Antibody Fv variants against a TetR C-terminal domain

The binder covered a helical stretch and the acidic loop after it on its target, the transcriptional regulator TetR C-terminal Firmicutes type domain-containing protein. This surface mixed small residues with exposed charged side chains.

Target sequence: MFSERYVDRMISYHAGIFRSLIAGGEIRDEDPDTLAWMYVSPVITLLSVCDRQPEREAESLEKLDAHVKLFFRTFNIERGEK

Starting antibody Fv: VH: QVQLQESGPGLVKPSETLSLTCTVSGFSISDYLWHWVRQAPGKGLEWLGVIRPGGGTRYNTPFTSRLTISVDTSKNQFSLKLSSVTAADTAVYYCAREDAGSFDHWGQGTLVTVSS VL: EIVLTQSPDFQSVTPKEKVTITCRASQSIYRYLHWYQQKPDQSPKLLIKHADELESGIPSRFSGSGSGTDFTLTINSLEAEDAATYYCQQTRGVTITFGQGTKLEIK

Here is the predicted structure of the unmutated complex.
């Protein structure tokens, strides 16, 4: 399991990234802390699955890829026709 | 080794445009957020705005009509233009780098006086 | 807009004493609070990031604590060179605000 301080630092790091993306007009202007929790929490869960059941690594990587794609598809600011 | 240096005229006439440039050395500006902050004599720090190279800007509300922040990545520089200045815009102007929320590098600051 | 209010505005202190400076936010900023030191005629210097994380190269006598709306900067054994003005800063959203500053002078 991840320590409380480690999780806090992961959240703060990702919130900083989302602040940067929002300032750059790349993602929707949502609360950066909320975005960080939404992004990081599934990753922690998938890592825990891999740690407990190493044979599920390929499945977890596929789910991680799907998560990342869906997250940014949801929050990216569209440029162009849409 | 990251260093920031403000440059520009130290005296600007009322109603004219204050123009400053921050030159960044030791690191590429493309990877970070870059801020302008000012400090009137004897007063506190006032955030002006931020730019992400290749992206957008965000300005502090009182400055949205007068402030333009821009970047020239080929020169590793970003700049400030503040139009229609008055004596109230007399301040030391700082540029700063943001890394994950905190401003870890600051320029030395340059005093700009608005006077006739 | 998130307002940061520091206390005290000014404090005259004796070397080697413990000094506490507070910063109160008008709404929750979680742990997105940073502390800066500014000596006369110098630019600000980052001391503490994310409420309690000491910046590299900063002496261990400096520490930070708090979350949500109430934050504290502590100098455990004041040195003469710590005479400066201290600012808190919030970065919860893209818009940045600073506290009004706390000036420390040596008795």
């Amino acid at each position: 399991m991840f320590s409380e301080r480690y999780v806090d630092r992961m959240i703060s790091y990702h919130a900083g990234i989302f602040r940067s993306l929002i300032a750059g007009g790349e993602i929707r202007d949502e609360d950066p802390d909320t975005l960080a929790w939404m992004y990081v929490s599934p990753v922690i869960t998938l890592l825990s699955v891999c740690d407990r059941q190493p044979e599920r690594e390929a499945e977890s990587l596929e789910k991680l890829d799907a998560h990342v794609k869906l997250f940014f598809r949801t929050f990216n600011i569209e440029r162009g026709e849409k | 080794q990251v260093q920031l240096q403000e440059s520009g005229p130290g005296l600007v006439k009322p109603s004219e445009t204050l123009s400053l440039t921050c030159t960044v050395s030791g690191f590429s500006i493309s990877d970070y957020l870059w801020h302008w902050v000012r400090q009137a004599p004897g007063k506190g720090l006032e955030w002006l705005g931020v730019i992400r190279p290749g992206g957008g800007t965000r300005y502090n509300t009182p400055f949205t009509s007068r402030l333009t922040i821009s970047v020239d990545t080929s020169k590793n520089q970003f700049s400030l233009k503040l139009s229609s200045v008055t004596a109230a815009d007399t301040a030391v102007y700082y540029c700063a780098r943001e890394d994950a929320g905190s401003f870890d590098h600051w320029g030395q600051g340059t005093l700009v006086t608005v006077s006739s | 807009e998130i307002v940061l209010t520091q206390s005290p505005d000014f404090q005259s202190v004796t070397p080697k004493e413990k000094v506490t400076i507070t910063c109160r936010a008008s709404q929750s900023i979680y742990r997105y609070l940073h502390w800066y030191q500014q000596k006369p005629d110098q630019s600000p210097k980052l001391l503490i990031k994310h409420a309690d994380e000491l910046e590299s190269g900063i002496p261990s006598r400096f520490s930070g604590s708090g979350s949500g709306t109430d934050f504290t900067l502590t100098i455990n054994s004041l040195e003469a060179e710590d005479a400066a003005t201290y600012y808190c800063q919030q970065t919860r959203g893209v818009t940045i605000t600073f506290g009004q500053g706390t000036k420390l002078e040596i008795k």

All structures and outcomes described here were computed, and none was measured. Residues are numbered sequentially along each chain, not by an antibody scheme, and binder residues are marked heavy or light. Each step was made on the parent, the best design up to that point, and compared with it.

The first step put lysine in place of light Arg31 and serine in place of light Tyr32, both in CDR-L1. The arginine had rested on target Asp8, near the like charge of Arg5, while the tyrosine had covered target Ser12, Ala15 and Asp33 and hydrogen-bonded to that aspartate. Predicted affinity fell, and the variant could not be placed reliably on the target. Serine was probably too short to replace the ring, although the lysine may have contributed.

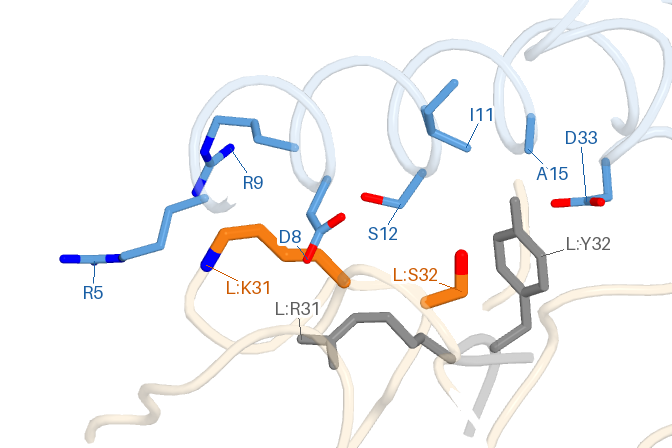
Light Lys31 and Ser32 are shown near target Arg5, Asp8, Ser12, Ala15 and Asp33, with old side chains gray, new ones orange and target residues blue. Here and below, any dashes link polar atoms that lie close in one sampled model; the description keeps to bonds found in a majority of the models.

The second step introduced lysine in place of heavy Arg52 in CDR-H2 and leucine in place of heavy Ala100 in CDR-H3. The arginine had lain against target Ser20 and Gly24, with a hydrogen bond to Ser20 and a salt bridge to Glu26; the alanine had only grazed target Gly16. The modelled interface improved, and this variant became the parent. Lysine kept the arginine's contacts and added a hydrogen bond to the target Ser20 backbone, while leucine settled against target Tyr13, Gly16 and Ile17. Either the extra bond or the nonpolar packing could explain the gain.

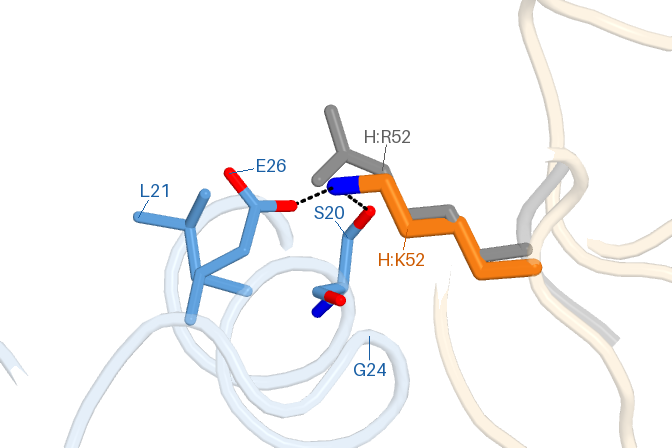
Lysine in place of heavy Arg52 is shown with target Ser20, Leu21, Gly24 and Glu26.

In CDR-L3, threonine went in place of light Gly93, whose backbone had hydrogen-bonded to target Arg19, and aspartate in place of light Val94, which had leaned on target Ile22. The pair was predicted to be severely damaging, and no dependable binding geometry emerged. A charge beside isoleucine is probably costly, and threonine may have restricted a backbone shape open to glycine.

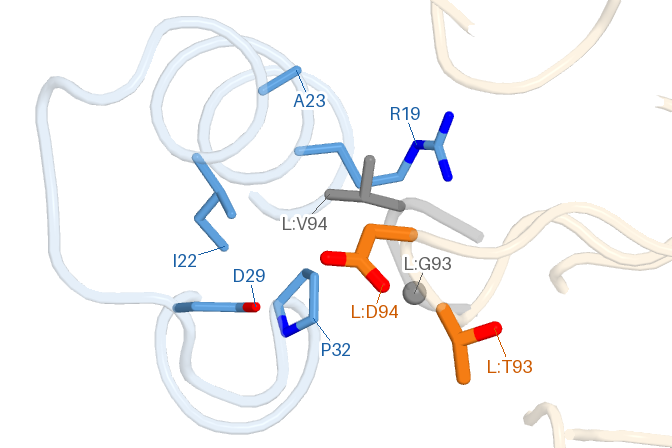
Light Thr93 and Asp94, laid onto the parent's pose, are shown near target Arg19, Ile22 and Ala23.

Next came aspartate in place of heavy Lys52, the partner of target Ser20, Gly24 and Glu26, and leucine in place of heavy Gly101, which had just brushed target Arg19. The variant was expected to be a much weaker binder, and its position on the target was uncertain. Repulsion between the aspartate and target Glu26 was a plausible cause, as was crowding by the leucine.

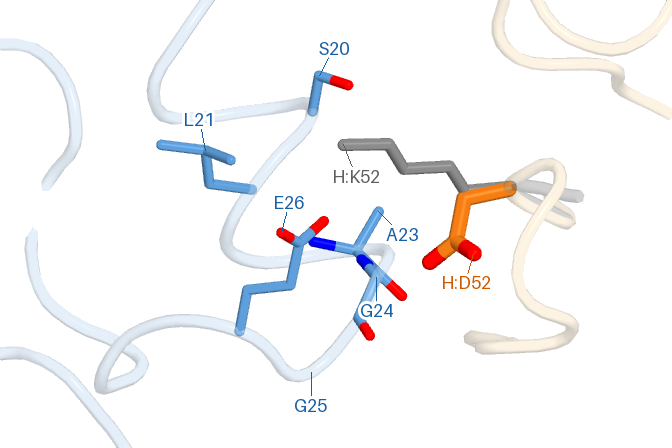
Aspartate in place of heavy Lys52 is overlaid on the parent's pose beside target Ser20, Gly24 and Glu26.

The fifth step set valine in place of heavy Leu33 in CDR-H1 and phenylalanine in place of heavy Gly55 in CDR-H2. The leucine had sat on target Ser20 and Ala23, and the glycine had scarcely reached target Gly24. The mutations were predicted to destabilize the complex greatly, leaving no trustworthy model of it. The shorter, beta-branched valine may have been unable to reach the helix, though it was not tested alone.

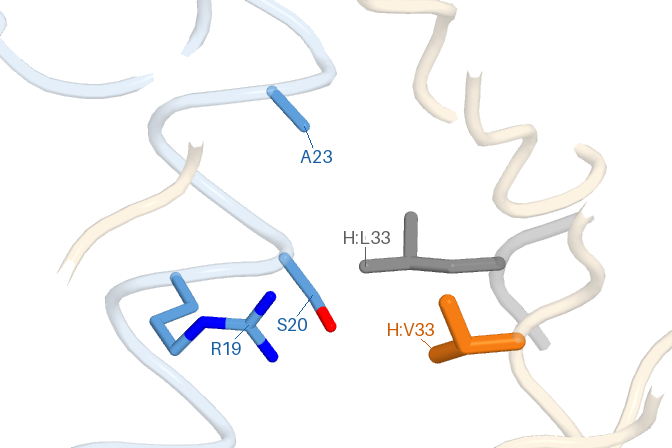
Valine in place of heavy Leu33 is shown with target Arg19, Ser20 and Ala23.

The sixth step put tyrosine in place of heavy Gly55, at the edge of target Gly24, and aspartate in place of heavy Ser102, a CDR-H3 residue without a lasting target contact. Predicted affinity rose, and both mutations were carried forward. The ring lay across target Gly24 and Glu26, the aspartate found no steady partner, and heavy Lys52 lost its packing against target Ser20. The added coverage may have helped, but an indirect effect of the aspartate was also possible.

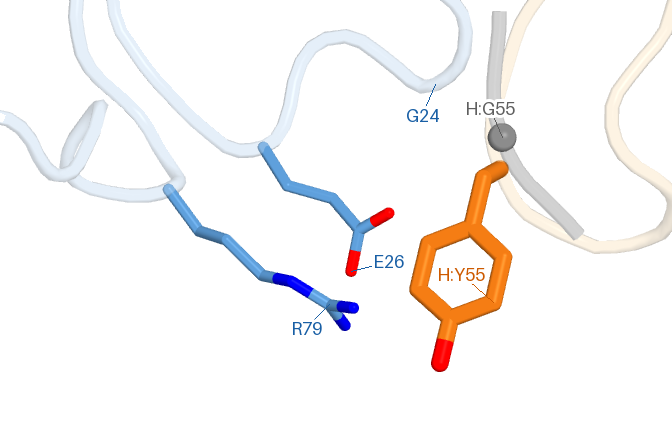
Tyrosine in place of heavy Gly55 is shown with target Gly24, Glu26 and Arg79.

Valine in place of heavy Thr57 was then combined with proline in place of light Thr91. The heavy threonine had made only glancing contact with target Ala23, whereas the light one had pressed against target Arg19 and hydrogen-bonded to it through the backbone. The modelled interface deteriorated sharply, with no convincing placement of the binder. Proline constrains the main chain and may have distorted the part of CDR-L3 that held the arginine.

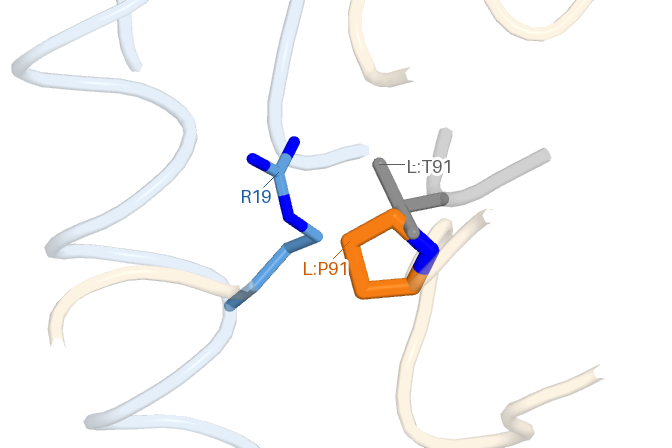
Proline in place of light Thr91 is shown beside target Arg19.

The eighth step placed valine in place of light Tyr32, the ring over target Ser12, Ala15 and Asp33, and glutamate in place of light Asp52, which had formed a salt bridge from CDR-L2 to target Arg5. Predicted affinity fell steeply, and the complex could not be modelled with confidence. Since glutamate preserved the charge, the loss of the ring and its hydrogen bond seemed the likelier cause.

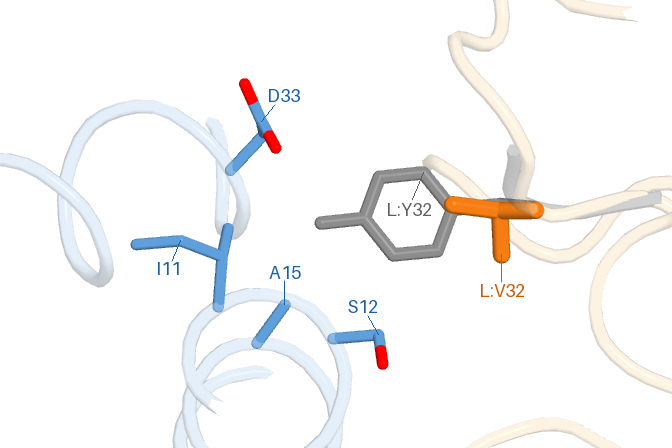
Valine in place of light Tyr32 is laid onto the parent's pose near target Ile11, Ser12, Ala15 and Asp33.

Methionine was next put in place of both heavy Leu33, which had rested on target Ser20 and Ala23, and heavy Gly56, which had skimmed target Ala23 and Gly24. This was predicted to be highly damaging. Heavy Met33 kept the leucine's partners and heavy Met56 met target Gly24, while light Val94 lost its packing against target Arg19. These modest contact changes did not explain so large a loss.

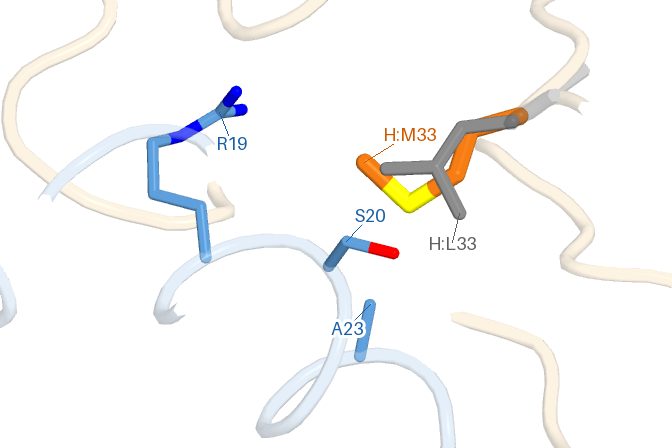
Methionine in place of heavy Leu33 is shown with target Arg19, Ser20 and Ala23.

The tenth step exchanged two aromatics, with leucine in place of heavy Tyr55 and asparagine in place of light Tyr32. The former ring had covered target Gly24 and Glu26, the latter target Ser12, Ala15 and Asp33. A far weaker binder was expected, and no reliable binding mode was found. Asparagine can form hydrogen bonds, but like serine and valine at this position it probably lacked the tyrosine's reach and flat surface.

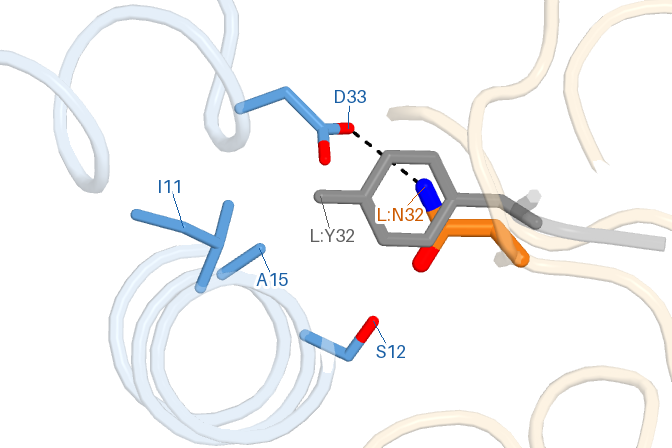
Asparagine in place of light Tyr32 is shown with target Ile11, Ser12, Ala15 and Asp33.

Aspartate in place of heavy Leu100 came with alanine in place of light Thr91. The leucine had contacted target Tyr13, Gly16 and Ile17, and the threonine target Arg19. The pair was predicted to be tolerated without a gain, so the parent stayed. The aspartate only brushed target Gly16 and Arg19, the alanine retained the backbone hydrogen bond to Arg19, and light Glu53 lost a salt bridge to target Arg9. This suggested that neither old side chain's packing was essential.

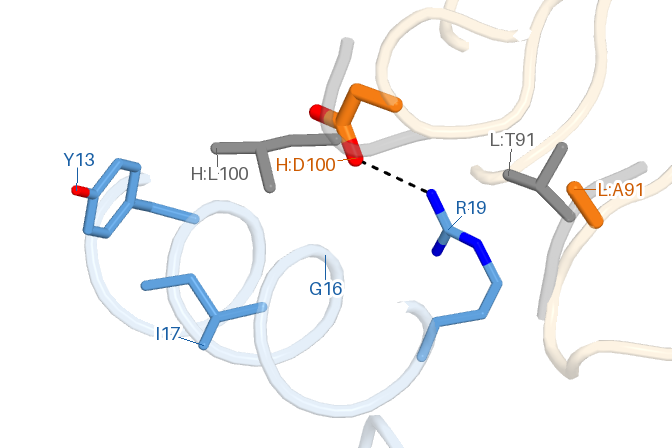
Heavy Asp100 and light Ala91 are shown with target Tyr13, Gly16, Ile17 and Arg19.

The twelfth step used phenylalanine in place of heavy Tyr55, over target Gly24 and Glu26, and leucine in place of light Asp52, the partner of target Arg5. Predicted affinity was about level, and neither mutation was kept. Phenylalanine packed as tyrosine had, while the salt bridges to target Arg5 and, from light Glu53, to target Arg9 disappeared. The hydroxyl and these ion pairs apparently mattered little. The tolerance of phenylalanine also pointed to heavy Val33 as the likelier problem in the fifth step.

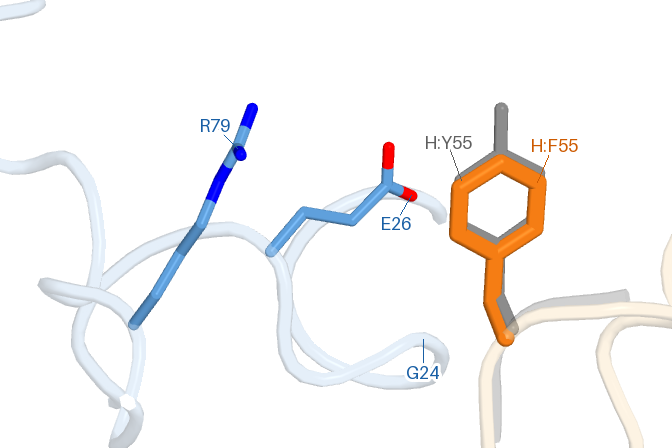
Phenylalanine in place of heavy Tyr55 is shown with target Gly24, Glu26 and Arg79.

Arginine then went in place of heavy Tyr55, the same ring on target Gly24 and Glu26, with glutamine in place of heavy Glu98, which had formed a salt bridge to target Arg19. The modelled interface was about as good as before, and the parent was retained. The arginine kept the packing and paired with target Glu26, whereas the glutamine hardly met target Arg19. Heavy Leu100 and light Arg92 gained backbone hydrogen bonds to target Arg19, although the leucine left target Ile17. Gains and losses may have cancelled.

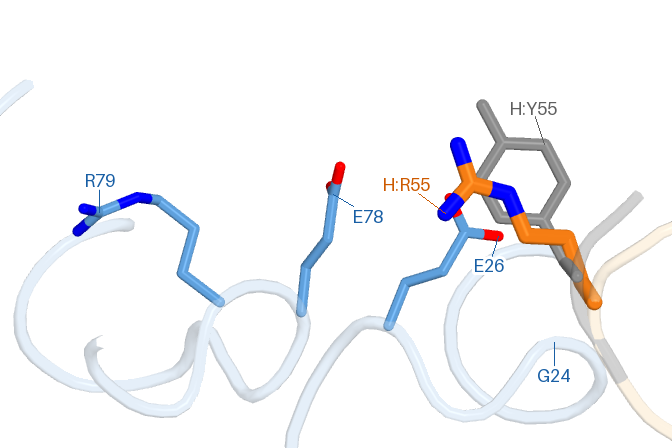
Arginine in place of heavy Tyr55 is shown with target Gly24, Glu26, Glu78 and Arg79.

The fourteenth step put asparagine in place of both heavy Lys52 and heavy Leu100, and lysine in place of light Tyr30. On the target, the old lysine had engaged Ser20, Gly24 and Glu26, the leucine Tyr13, Gly16 and Ile17, and the tyrosine Asp33. The set was predicted to destabilize the complex markedly. The binder sat differently, with heavy Asn52 at target Ile17 and Ser20, heavy Asn100 on target Ala15, and light Lys30 paired with target Asp29. Giving up several contacts at once probably cost it the original orientation.

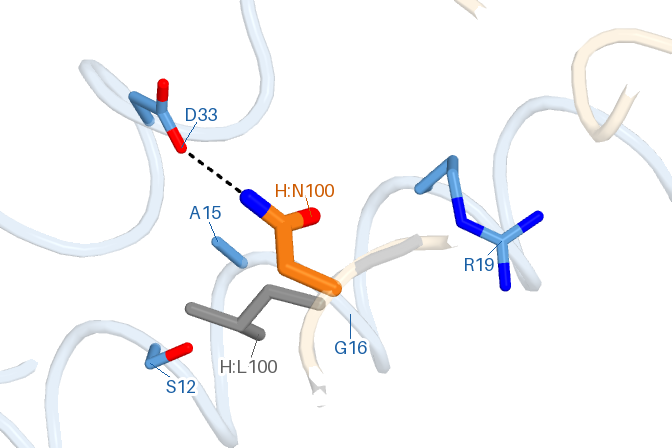
Asparagine in place of heavy Leu100 is shown near target Ala15, Gly16 and Arg19, with the parent laid onto the variant's pose.

Glutamine in place of heavy Lys52, alanine in place of heavy Tyr55 and tryptophan in place of light Thr91 followed. The heavy residues had between them covered target Ser20, Gly24 and Glu26, and the threonine had held target Arg19. Predicted affinity fell a long way. Contacts with target Ser20, Gly24 and Arg19 survived, but both heavy positions lost target Glu26, and heavy Leu33 came off target Ala23. The missing salt bridge or the bulk of tryptophan could have been responsible.

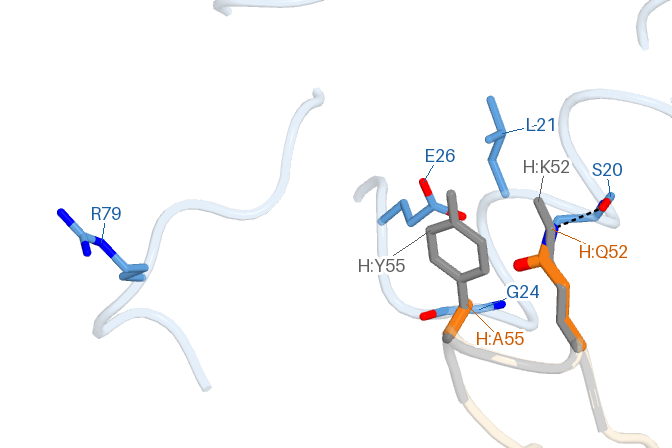
Heavy Gln52 and Ala55 are shown with target Ser20, Gly24 and Glu26.

The sixteenth step introduced serine in place of heavy Pro53, asparagine in place of heavy Gly54 and arginine in place of light Thr95. None of the old residues had touched the target consistently. The combination was predicted to be advantageous and became the parent. The new residues made no steady contacts either, but heavy Arg58 gained a hydrogen bond to the backbone of target Ile22. An adjustment of CDR-H2 was a possible explanation, though no single mutation could be credited.

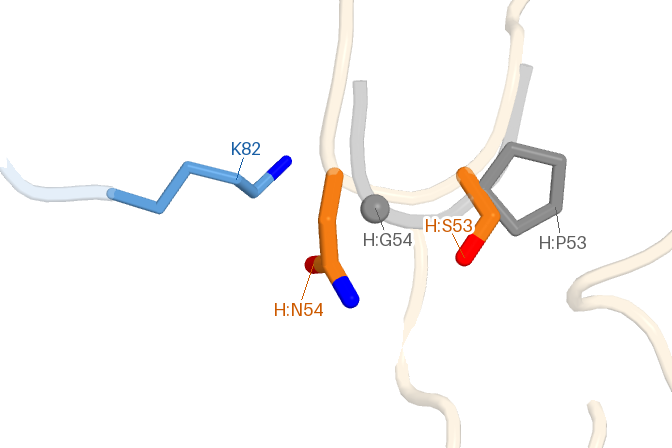
Heavy Ser53 and Asn54 are shown with target Lys82.

Histidine was then set in place of both heavy Leu33, on target Ser20 and Ala23, and light Tyr32, on target Ser12, Ala15 and Asp33. The modelled interface deteriorated badly. The binder adopted another orientation, with heavy His33 against target Phe2 and Tyr6 and light His32 lacking a steady partner. Being more polar than leucine and shorter than tyrosine, histidine probably fitted one or both sites poorly.

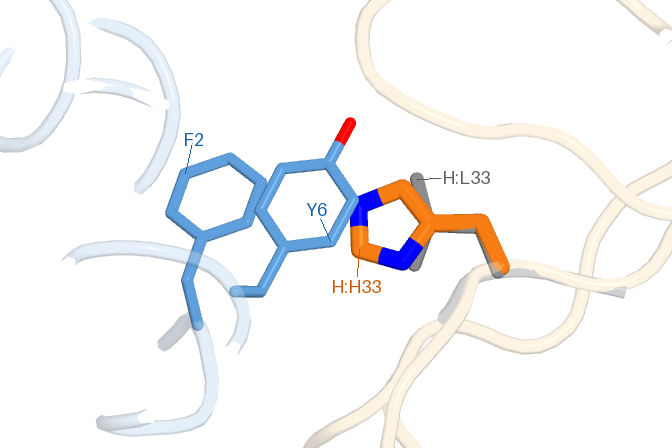
Histidine in place of heavy Leu33 is shown with target Phe2 and Tyr6, with the parent laid onto the variant's pose.

The eighteenth step put glutamate in place of heavy Tyr55, which had lain on target Gly24 and Glu26, and histidine in place of light Tyr30, which had rested on target Asp33. The variant was expected to be a stronger binder, and both mutations were kept. The histidine preserved the packing and added a hydrogen bond to target Asp33. The glutamate made no lasting contact, but neighbouring heavy Asn54 now lay against target Gly24 and hydrogen-bonded to its backbone. These new bonds may have outweighed the lost ring contact.

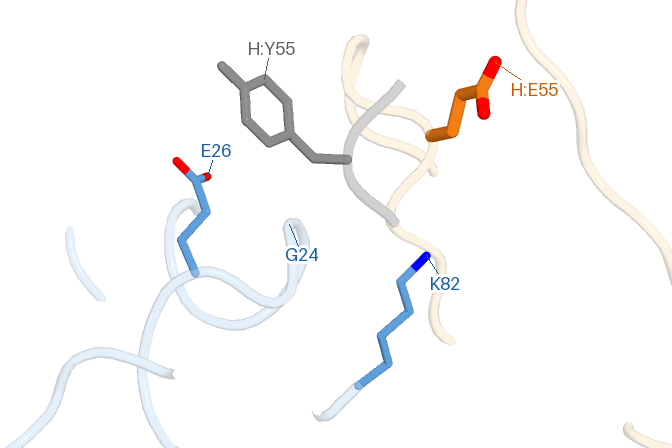
Glutamate in place of heavy Tyr55 is shown with target Gly24, Glu26 and Lys82.

That variant was the best overall, with a predicted affinity far above the starting design's and a confidently modelled interface. It carried heavy Lys52, Ser53, Asn54, Glu55, Leu100 and Asp102, together with light His30 and Arg95.

Final design: VH: QVQLQESGPGLVKPSETLSLTCTVSGFSISDYLWHWVRQAPGKGLEWLGVIKSNEGTRYNTPFTSRLTISVDTSKNQFSLKLSSVTAADTAVYYCAREDLGDFDHWGQGTLVTVSS VL: EIVLTQSPDFQSVTPKEKVTITCRASQSIHRYLHWYQQKPDQSPKLLIKHADELESGIPSRFSGSGSGTDFTLTINSLEAEDAATYYCQQTRGVRITFGQGTKLEIK

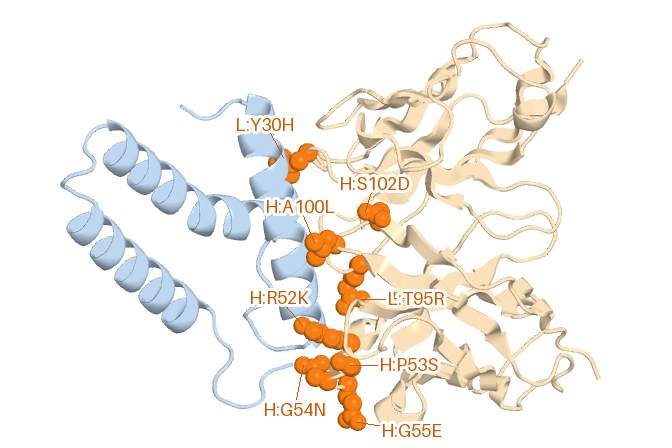
The whole final complex is shown with the target pale blue, the binder pale orange and side chains that differ from the start as orange spheres.

Because mutations always came in groups, the preferences of single positions remained inferences. Over the small residues of the target helix, the predictions favored tyrosine at light 32, spanning target Ser12 and Ala15 and reaching Asp33 in the loop, and leucine at heavy 33, against target Ser20 and Ala23. Every variant that replaced either fared worse. They also favored a CDR-L3 backbone able to hydrogen-bond to target Arg19, with a small side chain at light 91, glycine at light 93 and nonpolar valine at light 94.

Along the acidic loop, the favored designs offered positive charges and hydrogen-bond donors: heavy Lys52 for target Glu26, heavy Arg58 for target Asp29, light Arg92 for target Asp31 and light His30 for target Asp33, although those arginines were never varied. Heavy Asn54 supplied a partner for the target Gly24 backbone. Heavy 55, heavy 100 and light 52 allowed more freedom. The predictions argued against combinations that removed the positive charge at heavy 52, shrank light Tyr32, reshaped heavy Leu33, or put proline or tryptophan at light 91 or an acid at light 94.